# Designing an antibody Fv against bacterial acyl carrier protein

The target, acyl carrier protein: MEKQFYEILENILETKVDENTNLSMENCKNWTSLAHIDIIMSLEEEFEIKFNKEDLSLLKSQSALLEKIQTLKAEK

The starting Fv, with heavy chain (HC) and light chain (LC) each numbered sequentially: VH: EVQLQQSGAELVRAGSSVKMSCKASGYTFTRYRINWVKQRPGQGLEWIGYINTKNGKTKYNEKFKGKTTLTVDKSSSTAYMQLRSLTSEDSAVYFCARGDTPSIFRGFNYWGQGTTLTVSS VL: DIQMTQTTSSLSASLGDRVTISCRASQDIGWGLNWYQQKPDGTVSLLIYYILVLKSGVPSRFSGSGSGTDYSLTISNLEQEDIATYFCQQGYFIPKTFGGGTKLEIK

Modelled complex:
């Protein structure tokens, strides 16, 4: 799960992503609004989940996304 | 610079199989999935499936799952589509296509020229 | 499967006109609405992705819009080269699905 998560972000952001990088839309130049859409939709497809629209404004970092994915997969 | 060059037109008998190719150039082949699309004469477009060129994993439109096999040869940067048990309904132009990014959601930015398949009885 | 409906199969317009082509999805498809142009010679090109983002090199007279399940492609100031068939496509759900196409002709 985590390996696939980091790989998706690495491919879209074109930079190293692992548990130590703590990337977000605020600190990562390549994490543009378009890249964010790519990330959200790619994660939903890969993990077979749907992010709640109410939560999307808070899901702008690597850690927030990973934590939310883990929560949503536990509820399935 | 990105190019998808498809194999030539095919005329085949009903009941047989055909395998067509899509040779990619101008980019890192294993970073992007290859999609396949069917278009019958004078009709719309129908998505067949994609193949992950890095690991060979496929997703098929269920309509085509028993009809179609997608494969890749990474050493030649070539994707293949095999159609079997051919009928007149398989007569169409078949496209290979690639997205603009490794993401599969921005549509298909690069298209091959199409391979025309004609199935005769 | 997500059904993509283009109720207008063909449309005639004059040079310089504003033309709008409609597309409806059978359910919410997120941002996953794309528009393609197929020229008479069979060449297919992506025009717009994520509902409204113009692909690089596409003239600014093309624009996309939509909300919910209803989407539109607009061509302002229609030109001769715009003779083509236009397809919408949802790319979010498997199987990816296309609308039936709208053939645009210049009268």
């Amino acid at each position: 799960m985590e390996k696939q998560f980091y790989e998706i972000l690495e491919n879209i952001l074109e930079t190293k992503v692992d548990e130590n990088t703590n990337l977000s839309m605020e600190n990562c130049k390549n994490w543009t609004s378009l890249a964010h859409i790519d990330i959200i939709m790619s994660l939903e497809e890969e993990f077979e989940i749907k992010f709640n629209k109410e939560d999307l404004s808070l899901l702008k970092s690597q850690s927030a996304l990973l934590e939310k994915i883990q929560t949503l997969k536990a509820e399935k | 610079e990105v190019q998808l060059q498809q194999s030539g037109a095919e005329l085949v008998r009903a009941g047989s199989s055909v395998k067509m190719s899509c040779k990619a150039s101008g980019y890192t082949f294993t970073r992007y999935r290859i999609n396949w699309v069917k278009q019958r004469p004078g009709q719309g477009l129908e998505w067949i499936g994609y193949i992950n060129t890095k690991n060979g994993k496929t997703k098929y439109n269920e309509k085509f799952k028993g009809k179609t096999t997608l494969t890749v040869d990474k050493s030649s940067s070539t994707a293949y589509m095999q159609l079997r048990s051919l009928t007149s309904e398989d007569s169409a132009v078949y496209f290979c296509a690639r997205g603009d990014t490794p993401s599969i959601f921005r549509g298909f930015n690069y298209w091959g020229q199409g391979t025309t398949l004609t199935v005769s009885s | 499967d997500i059904q993509m409906t283009q109720t207008t199969s063909s449309l005639s317009a004059s040079l310089g006109d504003r033309v709008t082509i409609s597309c409806r999805a059978s359910q919410d498809i997120g941002w996953g609405l794309n528009w393609y142009q197929q020229k008479p010679d069979g060449t297919v090109s992506l025009l717009i992705y994520y509902i409204l983002v113009l692909k690089s090199g596409v003239p600014s007279r093309f624009s996309g819009s939509g909300s919910g399940t209803d989407y539109s492609l607009t061509i302002s100031n229609l030109e001769q080269e715009d003779i083509a068939t236009y397809f919408c496509q949802q790319g979010y759900f498997i199987p990816k699905t296309f609308g039936g196409g709208t053939k645009l002709e210049i009268k």

All structures and outcomes here are computed predictions, not measurements.

## The CDR2 loops and their neighbours

Problem: LC Y50, in CDR-L2, lies against target I37, D38 and M41 and hydrogen-bonds to D38. Which way does LC Y50W move predicted binding?

Solution: Downward. The model cannot place this variant reliably. Tryptophan is bulkier and lacks the hydroxyl, so it probably fits this site less well.

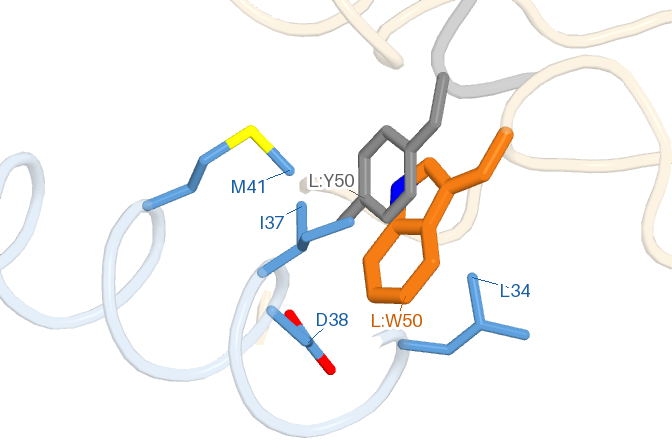
LC Y50W beside target L34, I37, D38 and M41, with the old side chain gray, the new one orange and target residues blue. Throughout, dashed lines are the polar contacts of just the one model drawn; the description keeps to bonds found in a majority of the models.

Problem: HC Y50, in CDR-H2, hydrogen-bonds to target E45, while HC R106, in CDR-H3, touches and salt-bridges target D38. What consequence do HC Y50E and R106S have?

Solution: Predicted binding weakens, and no dependable pose emerges. Removing a positive charge and adding a negative one plausibly suits this acidic surface poorly, though either change could be responsible.

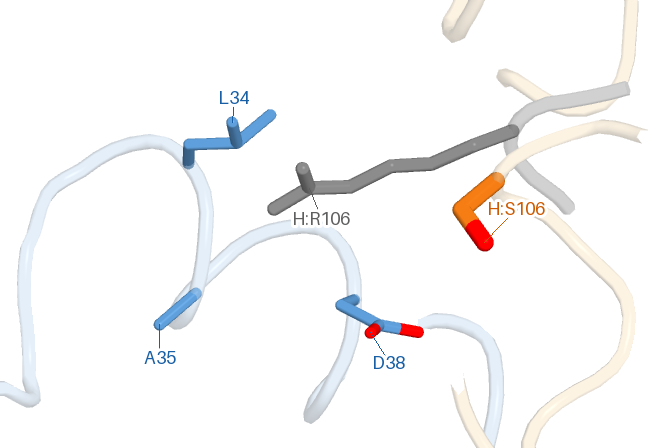
HC R106S beside target L34, A35 and D38.

Problem: HC Y50 bonds to target E45, and nearby HC K57 has no steady contact. Do HC Y50H and K57R make the binder stickier?

Solution: Yes, it is predicted to be stickier, and this variant becomes the current lead. Neither new residue holds a steady contact. The salt bridges from HC R33 to target E45 and HC K54 to target E7 disappear, as does the hydrogen bond from LC Y92 to target K50. The contacts do not explain the gain.

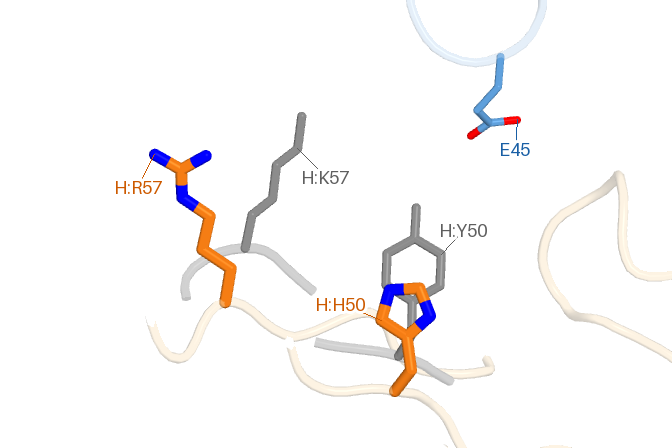
HC Y50H and K57R with target E45.

## CDR-H3 and the surrounding loops

Problem: In CDR-H3, HC I104 has no steady contact, while HC F105 rests on target M41, S42 and E45. Do HC I104V and F105P reduce affinity?

Solution: No, predicted affinity seems steady, and the current lead stays. The pose shifts: HC V104 meets target I12 and D38, and HC P105 keeps M41 and S42. HC R33 and K59 form salt bridges to target E45 and E48, while HC P102 and S103 lose packing. Gains and losses may cancel.

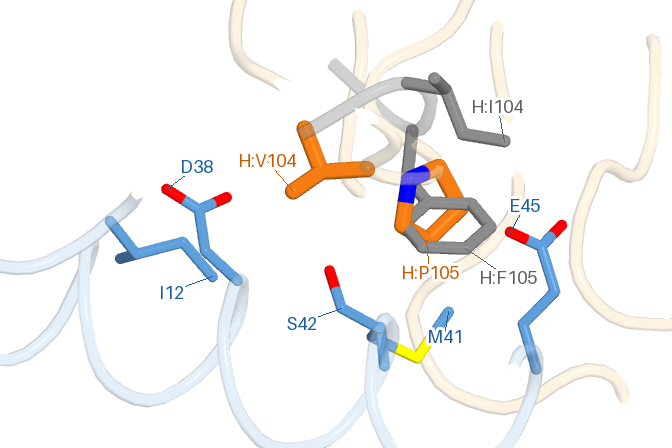
HC I104V and F105P with target I12, D38, M41, S42 and E45.

Problem: HC R106 now touches target L34 and salt-bridges D38. LC Y50 covers target L34, I37, D38 and M41 and hydrogen-bonds to D38. Which way do HC R106L and LC Y50N move binding?

Solution: Sharply downward in the prediction, with no trustworthy pose. Leucine cannot pair with a charge and asparagine offers no ring, so the hold around target D38 probably suffers on both chains.

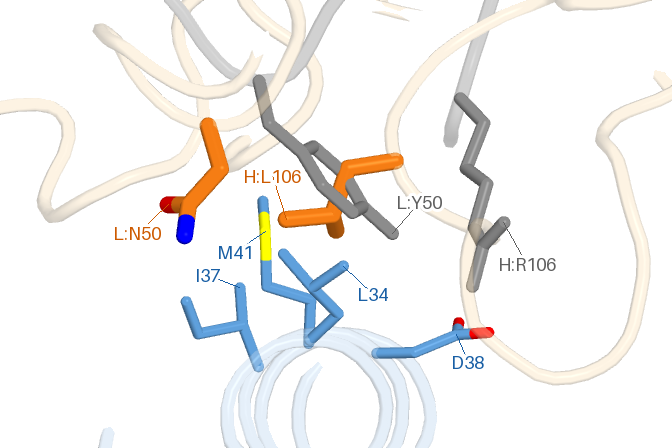
HC R106L and LC Y50N with target L34, I37, D38 and M41.

Problem: HC R106 pairs with target D38, and LC D28, in CDR-L1, pairs with target K50. What follows from HC R106K and LC D28E?

Solution: Modelled binding becomes much weaker, and the placement is uncertain. Both changes preserve charge, which suggests that side-chain length or shape matters at one or both positions.

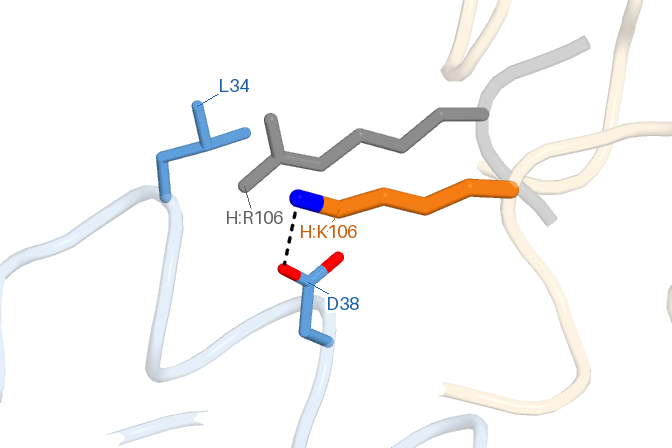
HC R106K beside target L34 and D38.

Problem: HC R31, in CDR-H1, grazes target E14, and HC F105 rests on target M41, S42 and E45. Do HC R31Y and F105Y make the binder stickier?

Solution: No, it is expected to be less sticky, and the model settles on no clear pose. The lost charge or the added hydroxyl on the HC 105 ring could be responsible.

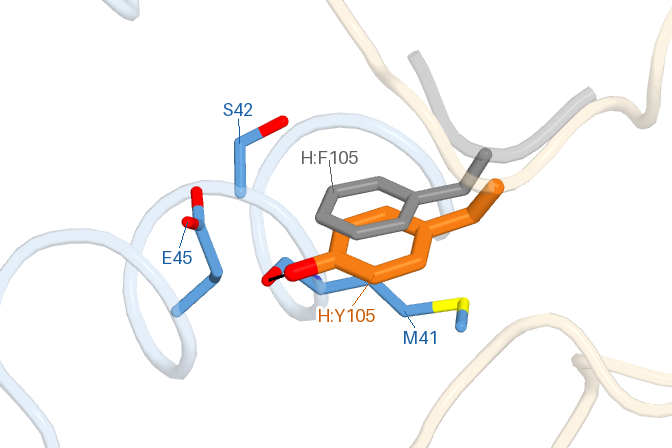
HC F105Y beside target M41, S42 and E45.

Problem: LC Y92, in CDR-L3, contacts target M41 and E44 and hydrogen-bonds to E44. HC R106 pairs with target D38. Do HC R106T and LC Y92H reduce affinity?

Solution: Yes, predicted affinity falls steeply, and the binder cannot be placed reliably. Both replacements are shorter and may fail to reach their acidic partners.

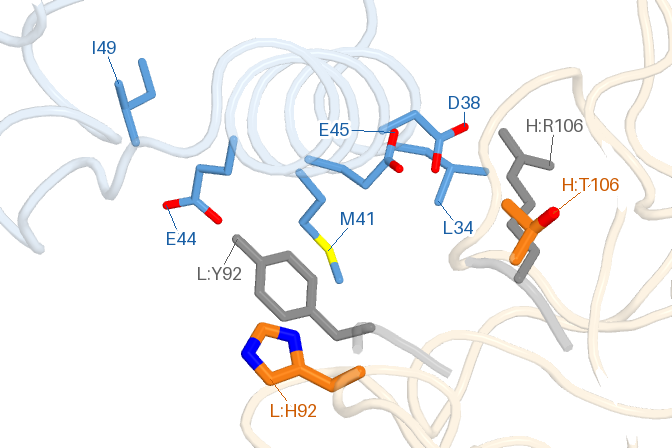
HC R106T and LC Y92H with target L34, D38, M41, E44, E45 and I49.

## CDR-L1

Problem: LC G30 has no side chain and no steady contact. Which way does LC G30R move binding?

Solution: Upward in the prediction, making this the current lead. The arginine salt-bridges target E44 and hydrogen-bonds to the backbone of F51, although it also lies against the like-charged K50. LC W31 gains contact with target I40 and L56, and HC S103 hydrogen-bonds to target D38. The long side chain probably adds an anchor that helps seat the neighbouring tryptophan.

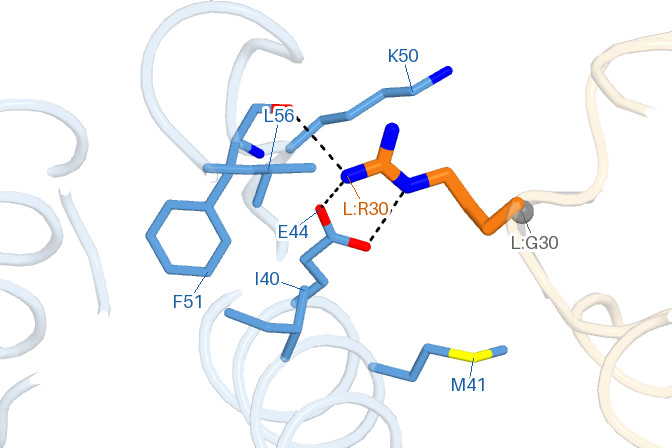
LC G30R with target I40, M41, E44, K50, F51 and L56.

## Around target L34, D38 and M41

Problem: HC F105 now rests on target M41 and E45, and HC R106 touches target L34 and pairs with D38. What consequence do HC F105P and R106Q have?

Solution: Computed binding becomes weaker. The pose shifts, with the proline on target M41 and S42 and the glutamine hydrogen-bonding to D38. New salt bridges form elsewhere, but HC P102 leaves target I12 and HC S103 leaves D38. Since F105P was tolerated in another pairing, the lost arginine is the likelier cause.

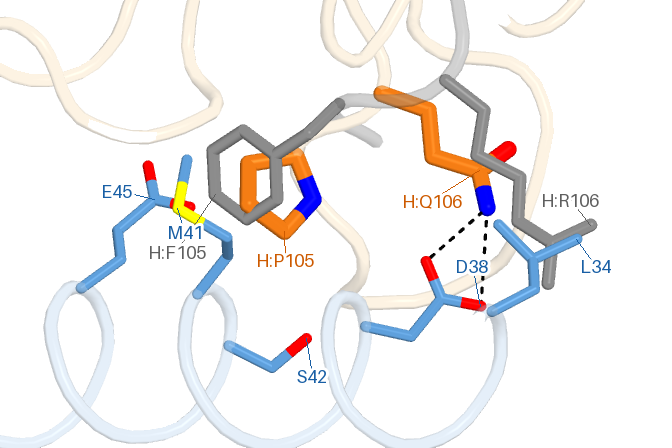
HC F105P and R106Q with target L34, D38, M41, S42 and E45.

Problem: The HC F105 ring lies next to acidic target E45 as well as M41. Does HC F105R make the binder stickier?

Solution: No, the prediction is that it is probably less sticky. The arginine keeps both contacts and salt-bridges E45, but HC P102 and S103 lose their hold on target I12 and D38. The new ion pair may not repay the disturbance to the loop.

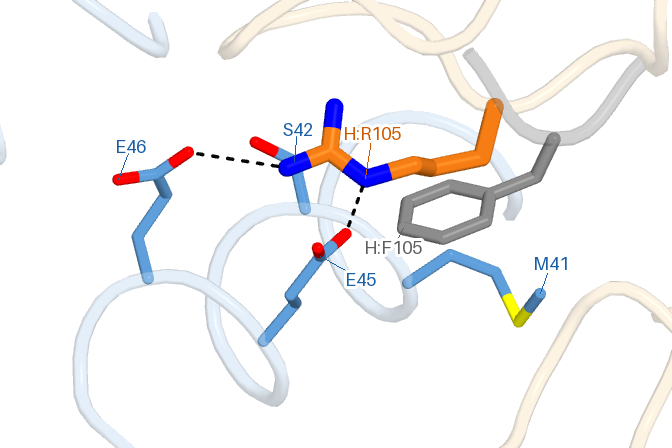
HC F105R beside target M41, S42, E45 and E46.

Problem: LC V53, in CDR-L2, only brushes target L34. Does LC V53I reduce affinity?

Solution: No, modelled affinity seems steady, and the current lead is retained. Isoleucine touches L34 just as lightly, so its extra carbon apparently buries little.

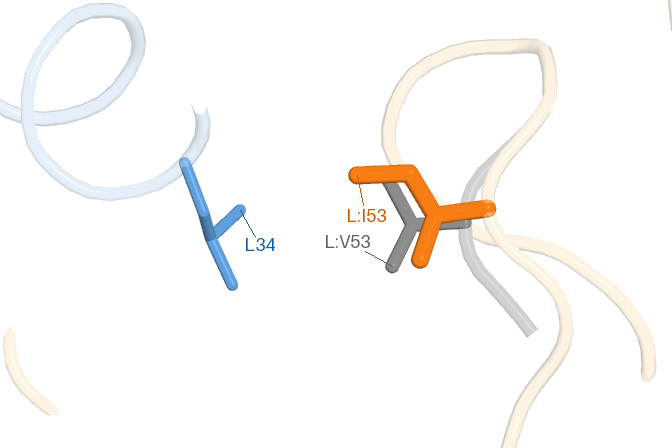
LC V53I beside target L34.

Problem: HC R106 salt-bridges target D38, and LC D28 salt-bridges target K50. Which way do HC R106N and LC D28E move binding?

Solution: Far downward in the prediction, without a dependable pose. Asparagine is short and neutral, so it cannot reproduce the salt bridge. LC D28E again accompanies a change at HC 106, leaving its own effect unknown.

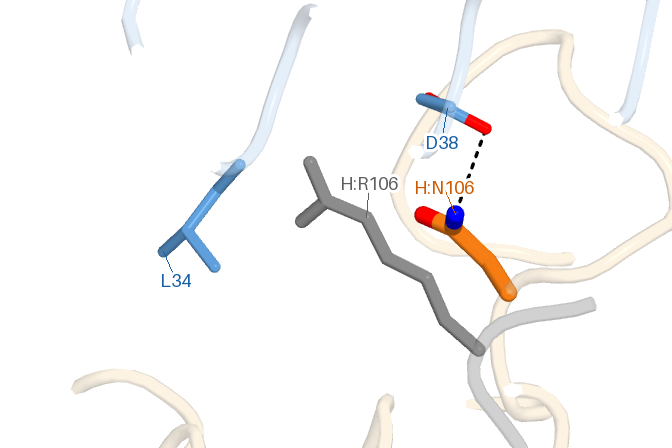
HC R106N beside target L34 and D38.

## The LC loops and CDR-H3

Problem: LC R30 engages target E44, K50 and the F51 backbone, while LC Y50 covers target L34, I37, D38 and M41. What follows from LC R30K and Y50D?

Solution: Predicted binding becomes much weaker, and the pose is unresolved. Aspartate removes the ring and would put a negative charge near target D38. Lysine may also struggle to bridge E44 and F51, but the effects cannot be separated.

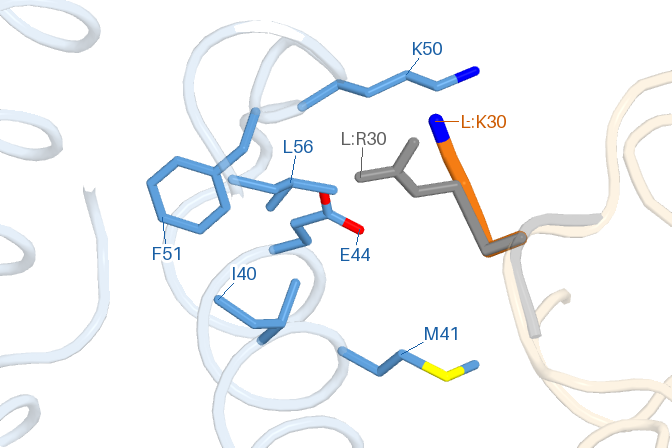
LC R30K, overlaid on the earlier design's pose, with target I40, M41, E44, K50, F51 and L56.

Problem: Neither HC T101, in CDR-H3, nor LC F93, in CDR-L3, has a steady contact. Do HC T101R and LC F93Y make the binder stickier?

Solution: Yes, it is predicted to be stickier, and both changes enter the current lead. HC R101 grazes target N11. LC Y93 hydrogen-bonds to target K50, which LC R30 no longer presses against. The added hydroxyl may give that lysine a better partner, though neither change is tested alone.

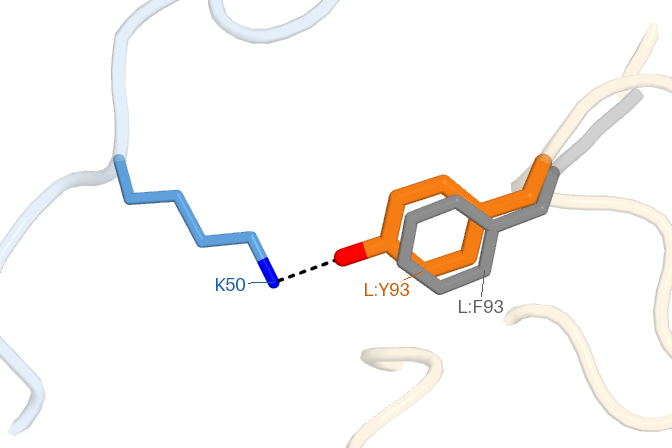
LC F93Y beside target K50.

Problem: HC R106 touches target L34 and pairs with D38, while LC K96, in CDR-L3, has no steady contact. Do HC R106F and LC K96R reduce affinity?

Solution: Yes, computed affinity drops greatly. The phenylalanine only skims target M41, although LC R96 salt-bridges target E45. Packing is lost between HC P102 and target D38, LC W31 and target I40, and LC Y50 and target M41. A bridge to E45 apparently cannot replace the one to D38.

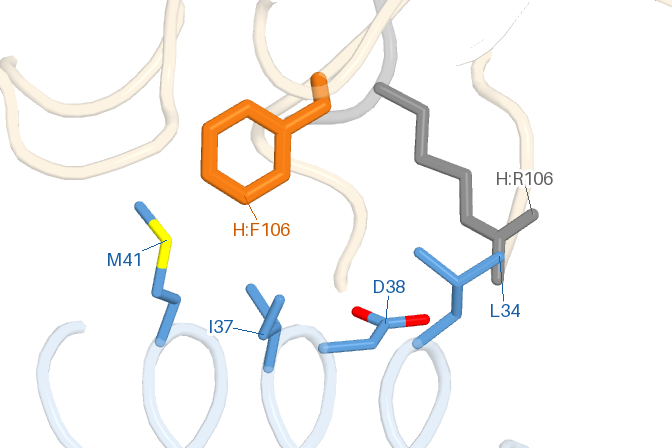
HC R106F with target L34, I37, D38 and M41.

Problem: HC S103, in CDR-H3, touches and hydrogen-bonds to target D38. Which way does HC S103L move binding?

Solution: No clear change is predicted, so the current lead stays. The leucine meets target I8, and its backbone hydrogen-bonds to target S42. HC I104 gains target I12, but HC P102 loses I12 and D38, and LC Y92 loses its bond to target E44. This looks like an even trade.

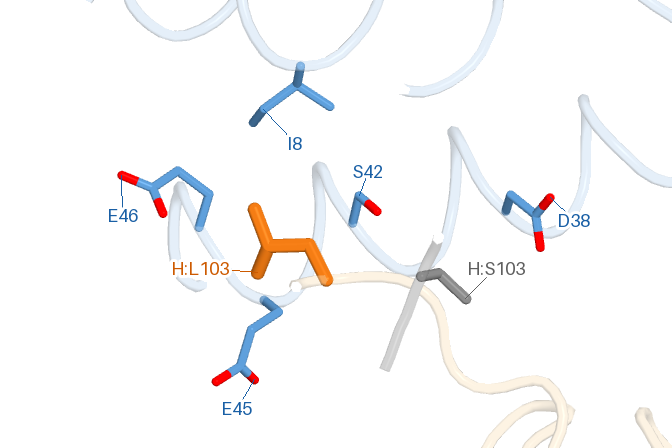
HC S103L with target I8, D38, S42, E45 and E46.

## What this target wants

The best design carries HC Y50H, K57R and T101R with LC G30R and F93Y. Its predicted binding is far better than the start's, with moderate confidence in the interface.

Its sequence: VH: EVQLQQSGAELVRAGSSVKMSCKASGYTFTRYRINWVKQRPGQGLEWIGHINTKNGRTKYNEKFKGKTTLTVDKSSSTAYMQLRSLTSEDSAVYFCARGDRPSIFRGFNYWGQGTTLTVSS VL: DIQMTQTTSSLSASLGDRVTISCRASQDIRWGLNWYQQKPDGTVSLLIYYILVLKSGVPSRFSGSGSGTDYSLTISNLEQEDIATYFCQQGYYIPKTFGGGTKLEIK

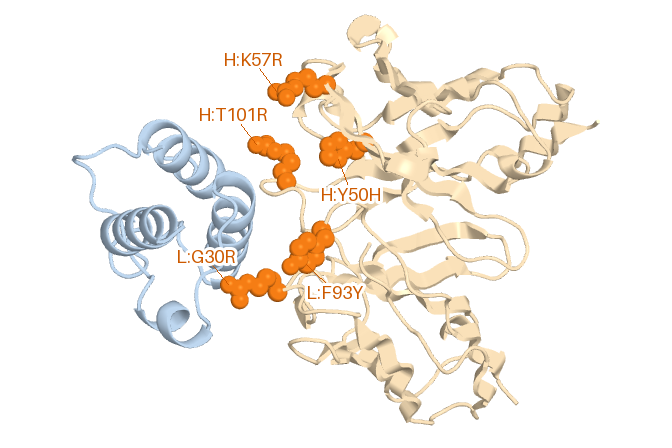
The final complex, with the target pale blue, the binder pale orange and side chains that differ from the start as orange spheres.

The predictions favor aromatic rings over the target's hydrophobic helical surface. LC Y50 covers target L34, I37 and M41 while bonding to D38, and LC W31 covers target I37, I40, M41 and L56. HC F105 and LC Y92 also meet target M41, and HC P102 rests on target I12 and D38.

They also favor well-placed polar partners: arginine at HC 106 for target D38, arginine at LC 30 for target E44 and the F51 backbone, and tyrosines at LC 92 and 93 for target E44 and K50. HC 103 accepts serine or leucine, and LC 53 accepts valine or isoleucine.

The predictions argue most against replacing HC R106 or LC Y50. Every such variant fares worse, even with lysine or tryptophan as a close substitute, although HC R106 is never changed alone. They also give no reason to chase salt bridges to target E45 at the expense of the contacts around D38.